Substitutions in a nanobody against a Chromobacterium lysozyme inhibitor

Target, a C-type lysozyme inhibitor domain-containing protein from Chromobacterium: MKAWKPALLGAALLGTAMAAVAEPVGEVMHTIKYRCNGSKMVVVEYPKPEQDSSAAIRLNWNNHHYRLTPAKVAQGERYVSQQLIWSLRDEQARLTTRGGRVLAQDCREMQLPASGS

Starting nanobody: EVQLVESGGGTVQPGGSLRLSCEVSGTTSNINRMGWDRQAPGKQRELVATISVGGRKYYADSVKGRFAISRDKDKNTVYLEMNNLKPEDTAVYYCDVTRWGDNSNGLTKSWGQGTQVTVSS

This is the structural model for those sequences.
């Protein structure tokens, strides 16, 4: 180990570990695409369950990205920004403005395990 | 405290199907999500699928397109439909529930006793 260590073992182990430094730990997100009434689309990036993070989500609407943070709710899930509210309940989602105007509703996941069930 | 009771495990041939059920009872008011983990002999427990209280679903890459998670209307029972089973799916499958911690950045996860799924040729 020590005699052959410089580049081979010690450096290789350290180099390999350091090569994974490019923020593979920083975040693990997954994307859900939603189809809504009127053929509207919402695309949302959520933290993966393994991250155990209540971190913000990223929502794509009309080619704009919004950062929404979790809000306390008694039922379902709710995420808010200064402009938007994203609500999920009973496998349906809704996008509204802060004032309650509906931008997209009856949004359902397009990604297939739900439709394949 | 919550209680989790899995059922539906068994032995099937490759390509077969099974449906796992988990009944959750006890204090359920703070549930964030429900799901399934599995542990094969000599391996670490891995997440298989989850469904949040709002209904958003997540699957491990190894099971996408083959497994489907669902939750009944009263939301105290979670199911895992497993199709096109492969020998590498052989494991003990655990129902899990993740609940909000009161004021920390953490969530608390609980597991049931597990149900054996065996896929053998």
């Amino acid at each position: 180990m020590k005699a052959w260590k410089p580049a081979l073992l010690g450096a290789a182990l350290l180099g390999t570990a350091m090569a994974a430094v490019a923020e593979p730990v920083g975040e693990v997100m997954h994307t859900i695409k939603y189809r809504c009434n009127g053929s509207k689309m919402v695309v949302v990036e959520y933290p993966k369950p393994e991250q155990d993070s209540s971190a913000a989500i990223r929502l794509n609407w009309n080619n704009h990205h919004y950062r929404l943070t979790p809000a306390k709710v008694a039922q379902g899930e709710r995420y808010v920004s200064q402009q938007l509210i994203w609500s999920l309940r009973d496998e349906q989602a809704r996008l509204t403005t802060r004032g309650g105007r509906v931008l997209a509703q009856d949004c359902r996941e397009m990604q297939l395990p739900a439709s394949g069930s | 405290e919550v209680q989790l009771v899995e059922s539906g495990g068994g032995t099937v041939q490759p390509g077969g199907s099974l449906r796992l059920s988990c009944e959750v009872s006890g204090t359920t008011s703070n549930i964030n999500r429900m799901g399934w983990d599995r542990q094969a002999p000599g391996k670490q427990r891995e997440l298989v699928a989850t469904i949040s209280v709002g209904g958003r679903k997540y699957y491990a890459d190894s099971v996408k397109g083959r497994f489907a998670i669902s939750r009944d209307k009263d939301k105290n029972t979670v199911y895992l439909e497993m199709n096109n089973l492969k020998p590498e799916d052989t494991a003990v499958y655990y129902c899990d529930v993740t609940r909000w911690g009161d004021n920390s950045n953490g969530l608390t996860k609980s597991w049931g006793q597990g149900t054996q799924v065996t896929v053998s040729s």

The site spans target strands and loops, with acidic Glu77, Glu91 and Glu109 alongside the rings of His30, Tyr46 and Pro49. The binder meets it mainly through CDR2. Numbering is sequential along each chain and follows no antibody scheme. All structures are predicted, and the outcomes are computed from their interfaces rather than measured.

Mutant 1. G54A+W100F increases predicted affinity, and both substitutions are kept. In CDR2, Ala54 loses the glycine's backbone hydrogen bond to target Glu77, retains the one to Glu91, and settles against Gly76, Glu77 and Leu88. CDR3 position 100 makes no stable contact either way, so the added methyl is a plausible but unisolated cause.

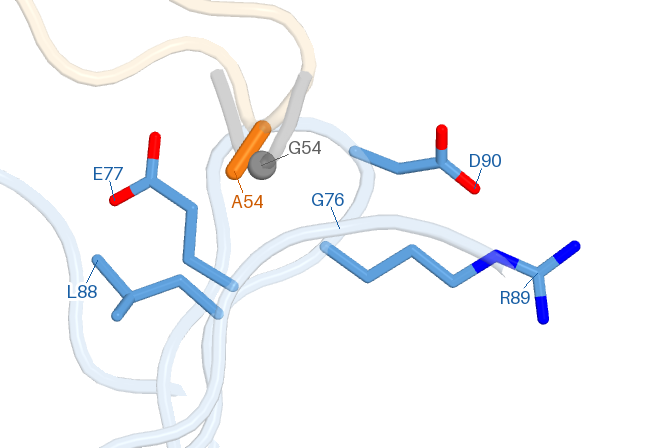
G54A beside target Gly76, Glu77 and Leu88, with the old side chain gray, the new one orange and target residues blue. The close-ups each come from a single predicted structure, whose polar contacts are dashed; the discussion ignores those that don't recur across predictions.

Mutant 2. Y58D+D96E has a strongly negative predicted effect, and the complex cannot be modelled reliably. CDR2 Tyr58 had rested against target His30, Lys48 and Pro49, a surface that a short, charged aspartate probably covers poorly. Asp96 in CDR3 had no lasting contact.

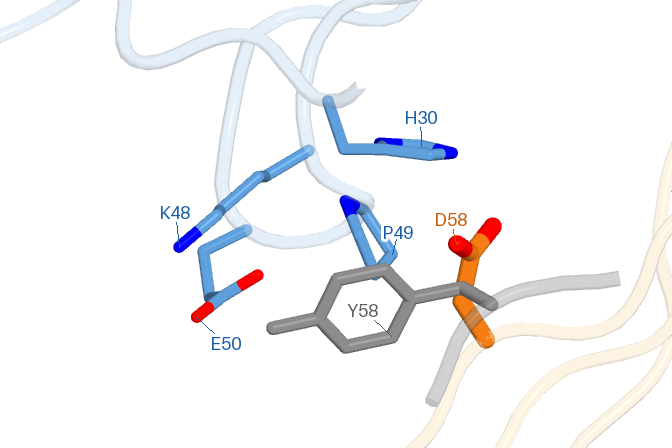
Y58D with target His30, Lys48, Pro49 and Glu50.

Mutant 3. With K57R+L107K, predicted affinity is higher, making this the best design so far. CDR2 Arg57 preserves the lysine's salt bridge to target Glu91 and backbone hydrogen bond to Glu109, while CDR3 Lys107 newly grazes target Ser53. The binder shifts, but these contacts do not clearly explain the gain.

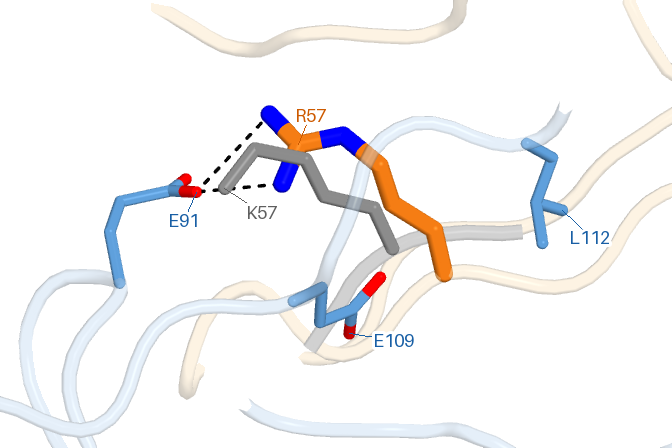
K57R with target Glu91, Glu109 and Leu112.

Mutant 4. V53H+R56F sharply decreases predicted affinity and leaves the binder's placement uncertain. In CDR2, Val53 only brushed target Gly76, whereas Arg56 lay against target Ile32, Tyr46 and Leu88 and formed a salt bridge with Glu77. Phenylalanine offers nonpolar surface but no charge, which may account for the loss.

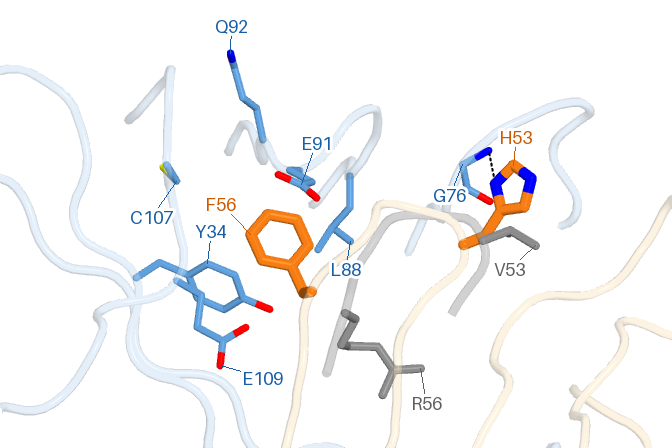
V53H+R56F with target Tyr34, Gly76, Leu88 and Glu91.

Mutant 5. For R33F+A54Y+R57H, predicted affinity is far lower, with no dependable model of the complex. CDR1 Arg33 had touched target Pro49. Tyrosine may be too large for the space around binder Ala54, and a mostly neutral His57 would poorly replace the salt bridge to target Glu91.

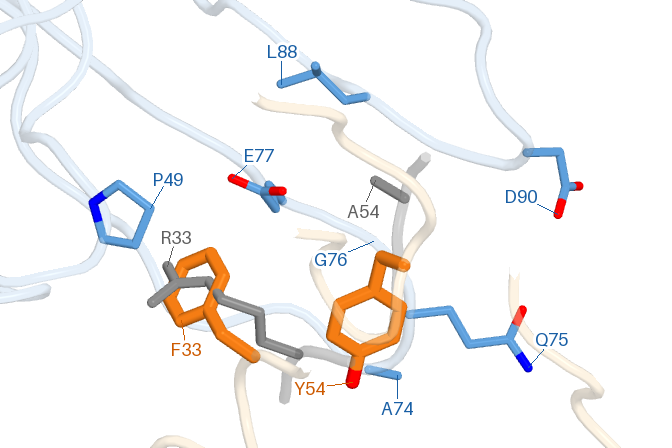
R33F+A54Y with target Pro49, Gly76, Glu77 and Leu88.

Mutant 6. The predicted effect of N32K+S52T+N105F is positive, and all three are carried forward. CDR1 Lys32 gains a hydrogen bond to target Ser53. CDR2 Thr52 keeps the serine's hydrogen bond to target Glu77 and adds packing there, presumably through its methyl. CDR3 position 105 stays off the interface, and the individual contributions are unresolved.

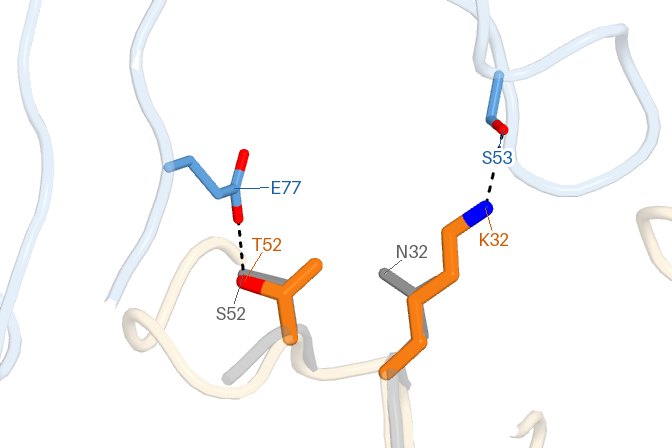
N32K+S52T with target Ser53 and Glu77.

Mutant 7. R56V+Y58A+F105H greatly decreases predicted affinity. Val56 retains only target Tyr46, giving up the Glu77 salt bridge, and Ala58 no longer reaches target Lys48. The binder moves, and its Arg57 loses the backbone bond to target Glu109. With His105 making no contact, the shortened CDR2 side chains are the likelier cause.

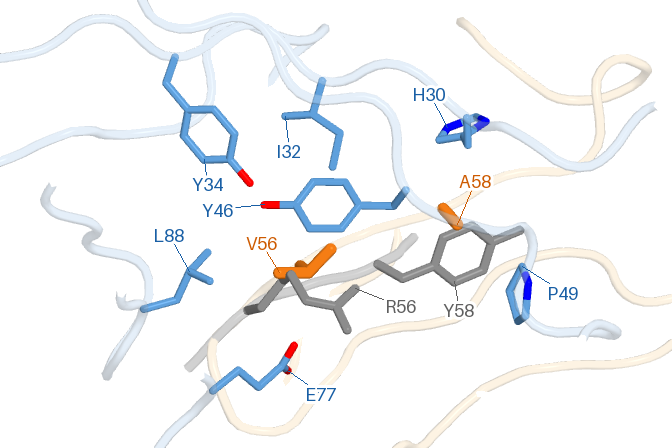
R56V+Y58A with target His30, Tyr46, Pro49 and Glu77.

Mutant 8. Predicted affinity is much lower with G55N+R56I. In CDR2, where Gly55 made only glancing contact, Asn55 hydrogen-bonds to target Asp90 and Glu91, and binder Arg57 gains a salt bridge to target Glu109. However, Ile56 loses target Glu77 and Ile32, and the shifted binder loses its backbone bonds from Ala54 and Arg57. The new polar contacts apparently cannot compensate.

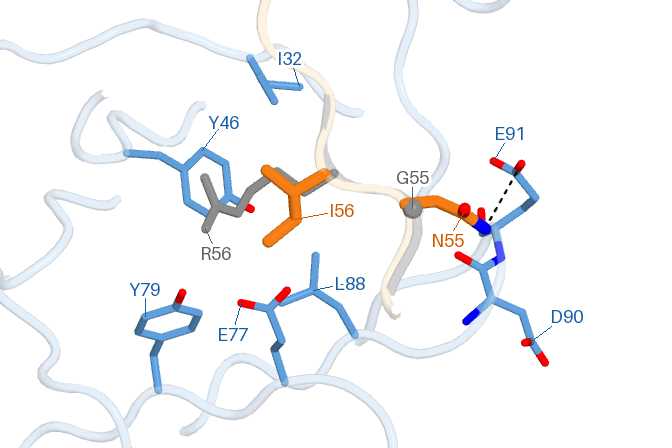
G55N+R56I with target Glu77, Asp90 and Glu91, the old binder overlaid on the new pose.

Mutant 9. R33L+R56W+F105N has a large negative predicted effect and yields no trustworthy binding arrangement. The replaced arginines had supplied a hydrogen bond to the target Pro49 backbone and the salt bridge to Glu77. Leucine and tryptophan, respectively, can reproduce neither.

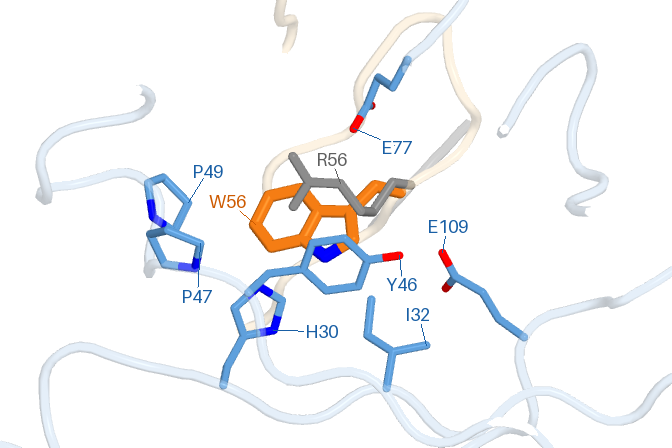
R56W overlaid on the earlier pose, with target Ile32, Tyr46 and Glu77.

Mutant 10. R33G+F105N leaves predicted affinity essentially unchanged and is not adopted. Gly33 gives up target Pro49 and the binder shifts, while Asn105 remains unengaged. Binder Arg33 thus seems dispensable, which points to R56W as the main problem in mutant 9.

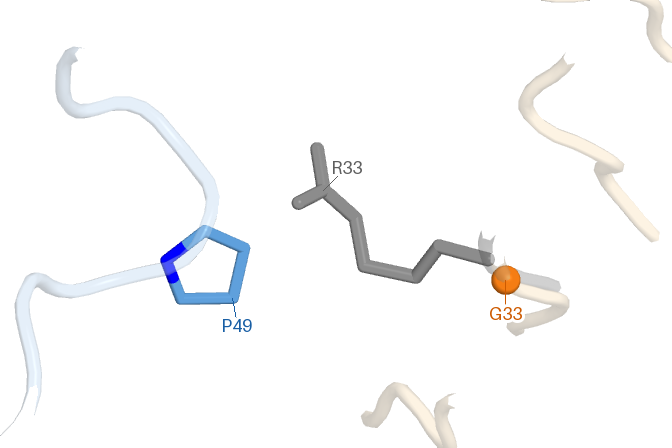
R33G with target Pro49.

Mutant 11. With R57Y+G106R, predicted affinity decreases steeply. Tyr57 reduces the salt bridge with target Glu91 to a hydrogen bond, and binder Arg56 loses target Leu88. In CDR3, position 106 stays unengaged, though Asp102 gains a backbone bond to target Lys72. The acidic patch seems to prefer a cation at binder position 57.

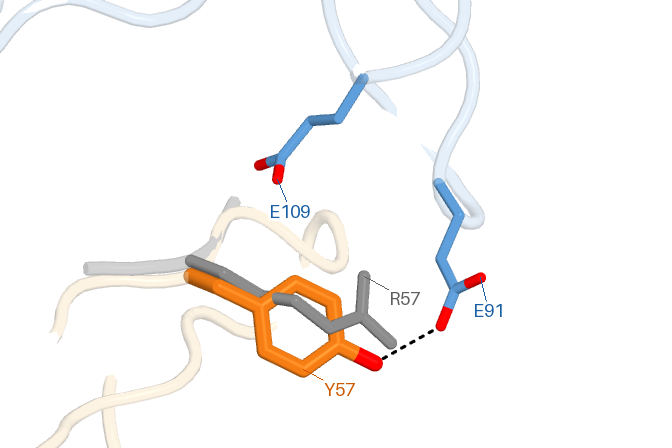
R57Y with target Glu91 and Glu109.

Mutant 12. R56V+Y58W gives far lower predicted affinity. Val56 again holds only target Tyr46, Trp58 misses target Lys48, and the displaced binder loses its backbone bond to Glu109. A larger ring at 58 does not appear to offset the missing arginine.

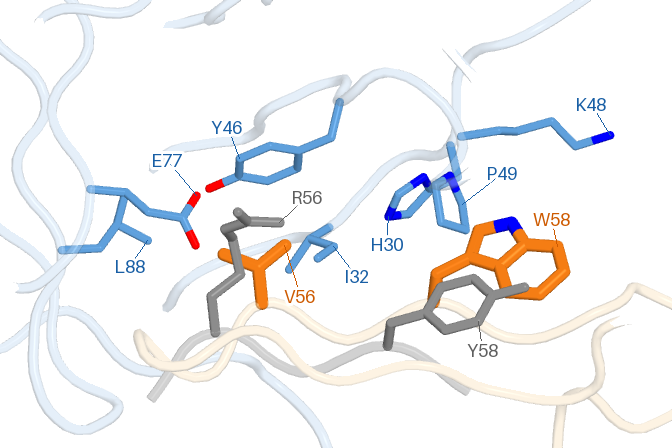
R56V+Y58W with target His30, Tyr46, Lys48 and Glu77.

Mutant 13. The predicted effect of R56E+F105M is strongly negative, and no reliable complex emerges. Binder Phe105 had no stable contact, while Glu56 reverses the charge that paired with target Glu77, so repulsion may compound the loss of the salt bridge.

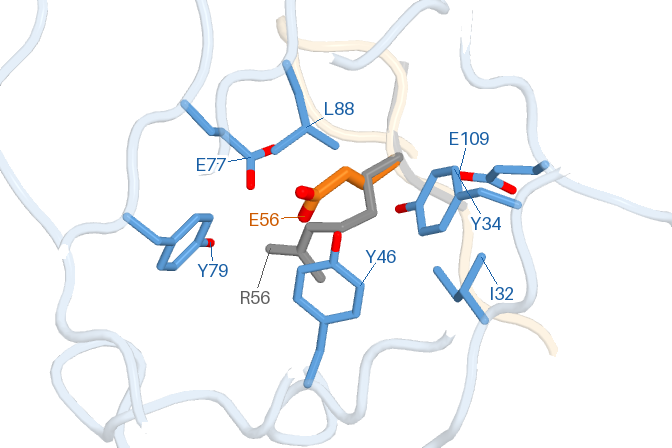
R56E overlaid on the earlier pose, with target Tyr46, Glu77 and Leu88.

Mutant 14. K32R+F105D has a roughly neutral predicted effect, so the best design so far stands. Arg32 loses the hydrogen bond to target Ser53, suggesting that it contributes little. Binder position 105, still free of the target, tolerates an acid.

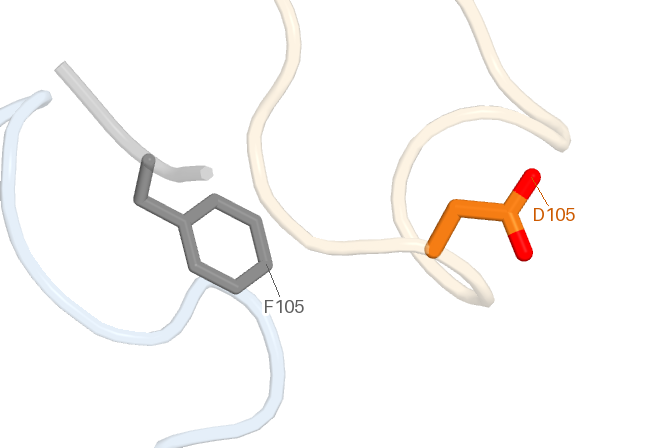
F105D with the old binder overlaid on the new pose and no target residue near enough to draw.

Mutant 15. Predicted affinity decreases greatly with A54M+Y58V, and the binder cannot be placed with confidence. Met54 may crowd target Gly76, Glu77 and Leu88, where alanine fitted, while Val58 lacks the ring that covered target His30, Lys48 and Pro49.

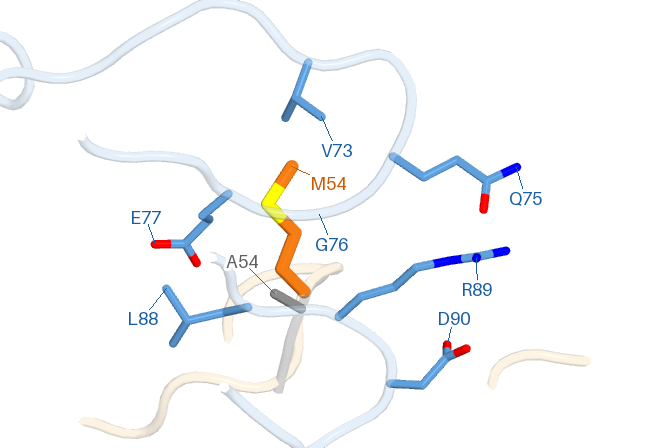
A54M overlaid on the earlier pose, with target Gly76, Glu77 and Leu88.

Mutant 16. I51K+G55M makes predicted affinity much lower, without a credible bound structure. Both original CDR2 residues only skimmed target Glu91, and Gly55 also Glu109, so contacts explain little. Lysine might disturb the nanobody's core, or the loop might need glycine's flexibility.

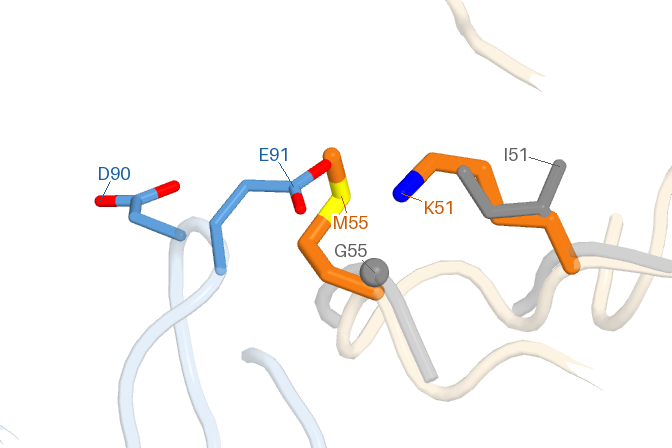
I51K+G55M overlaid on the earlier pose, with target Asp90 and Glu91.

Mutant 17. For G55L+Y58F+G106E, the predicted effect is strongly negative. Phe58 keeps the tyrosine's partners, Leu55 meets target Asp90 and Glu91, and Glu106 is unengaged. Binder Arg33 gains a salt bridge to target Asp52, and Val53 closes on target Gly76. Yet binder Arg56 loses target Leu88 and Arg57 its backbone bond to target Glu109, perhaps because leucine distorts the loop.

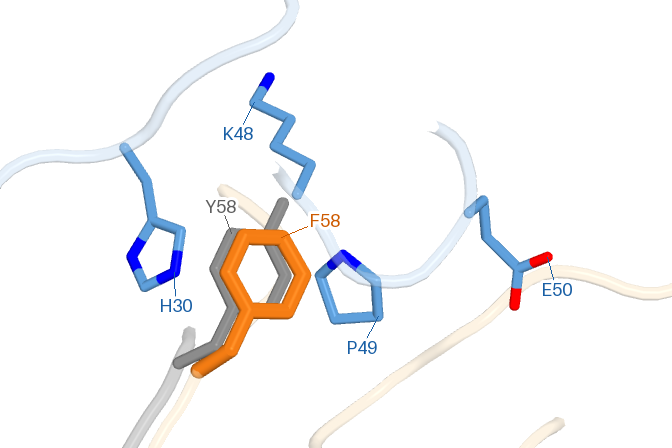
Y58F with target His30, Lys48, Pro49 and Glu50.

Mutant 18. G55L+Y58W sharply decreases predicted affinity. Leu55 and Val53 make the same gains as in mutant 17, but the binder shifts, Trp58 misses target Lys48, and the Leu88 contact and Glu109 bond disappear again. Every well-modelled replacement of binder Gly55 loses that bond, though none is tested alone.

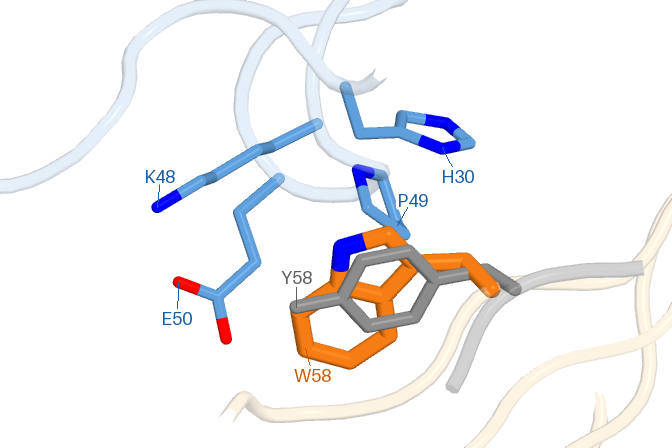
Y58W with target His30, Lys48, Pro49 and Glu50.

The best design overall is mutant 6, carrying N32K+S52T+G54A+K57R+W100F+N105F+L107K, with predicted affinity far higher than at the start and a confidently modelled interface.

Final sequence: EVQLVESGGGTVQPGGSLRLSCEVSGTTSNIKRMGWDRQAPGKQRELVATITVAGRRYYADSVKGRFAISRDKDKNTVYLEMNNLKPEDTAVYYCDVTRFGDNSFGKTKSWGQGTQVTVSS

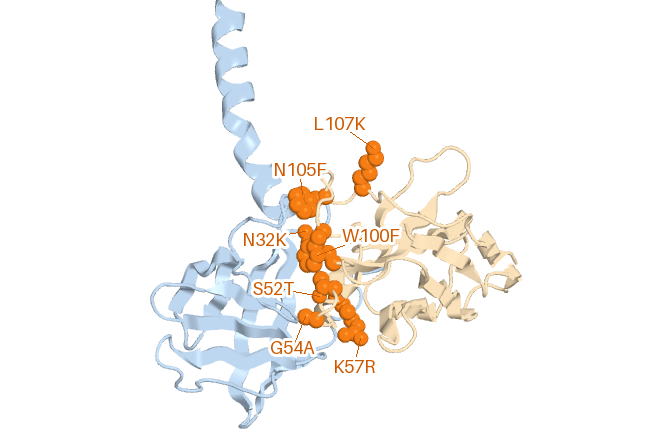
The final complex, with the target pale blue, the binder pale orange and side chains that differ from the start as orange spheres.

Against this target, the predictions favor an interface carried by CDR2. Arg56 suits its site by laying a long side chain against target Ile32, Tyr46 and Leu88 while pairing with Glu77. Position 57 favors a cation for target Glu91, with its backbone bond to Glu109 intact, and Tyr58 covers target His30, Lys48 and Pro49. A small hydroxyl side chain at 52, alanine at 54 and glycine at 55 complete the loop. From the framework, Leu47 meets target Pro49 and Glu50, and Lys73 pairs with target Asp90.

Binder positions 32, 33 and 105 appear tolerant. The predictions disfavor replacing Arg56, removing the charge at 57, shrinking Tyr58, or adding bulk at Ala54 or Gly55, although each of these preferences is inferred from combined substitutions.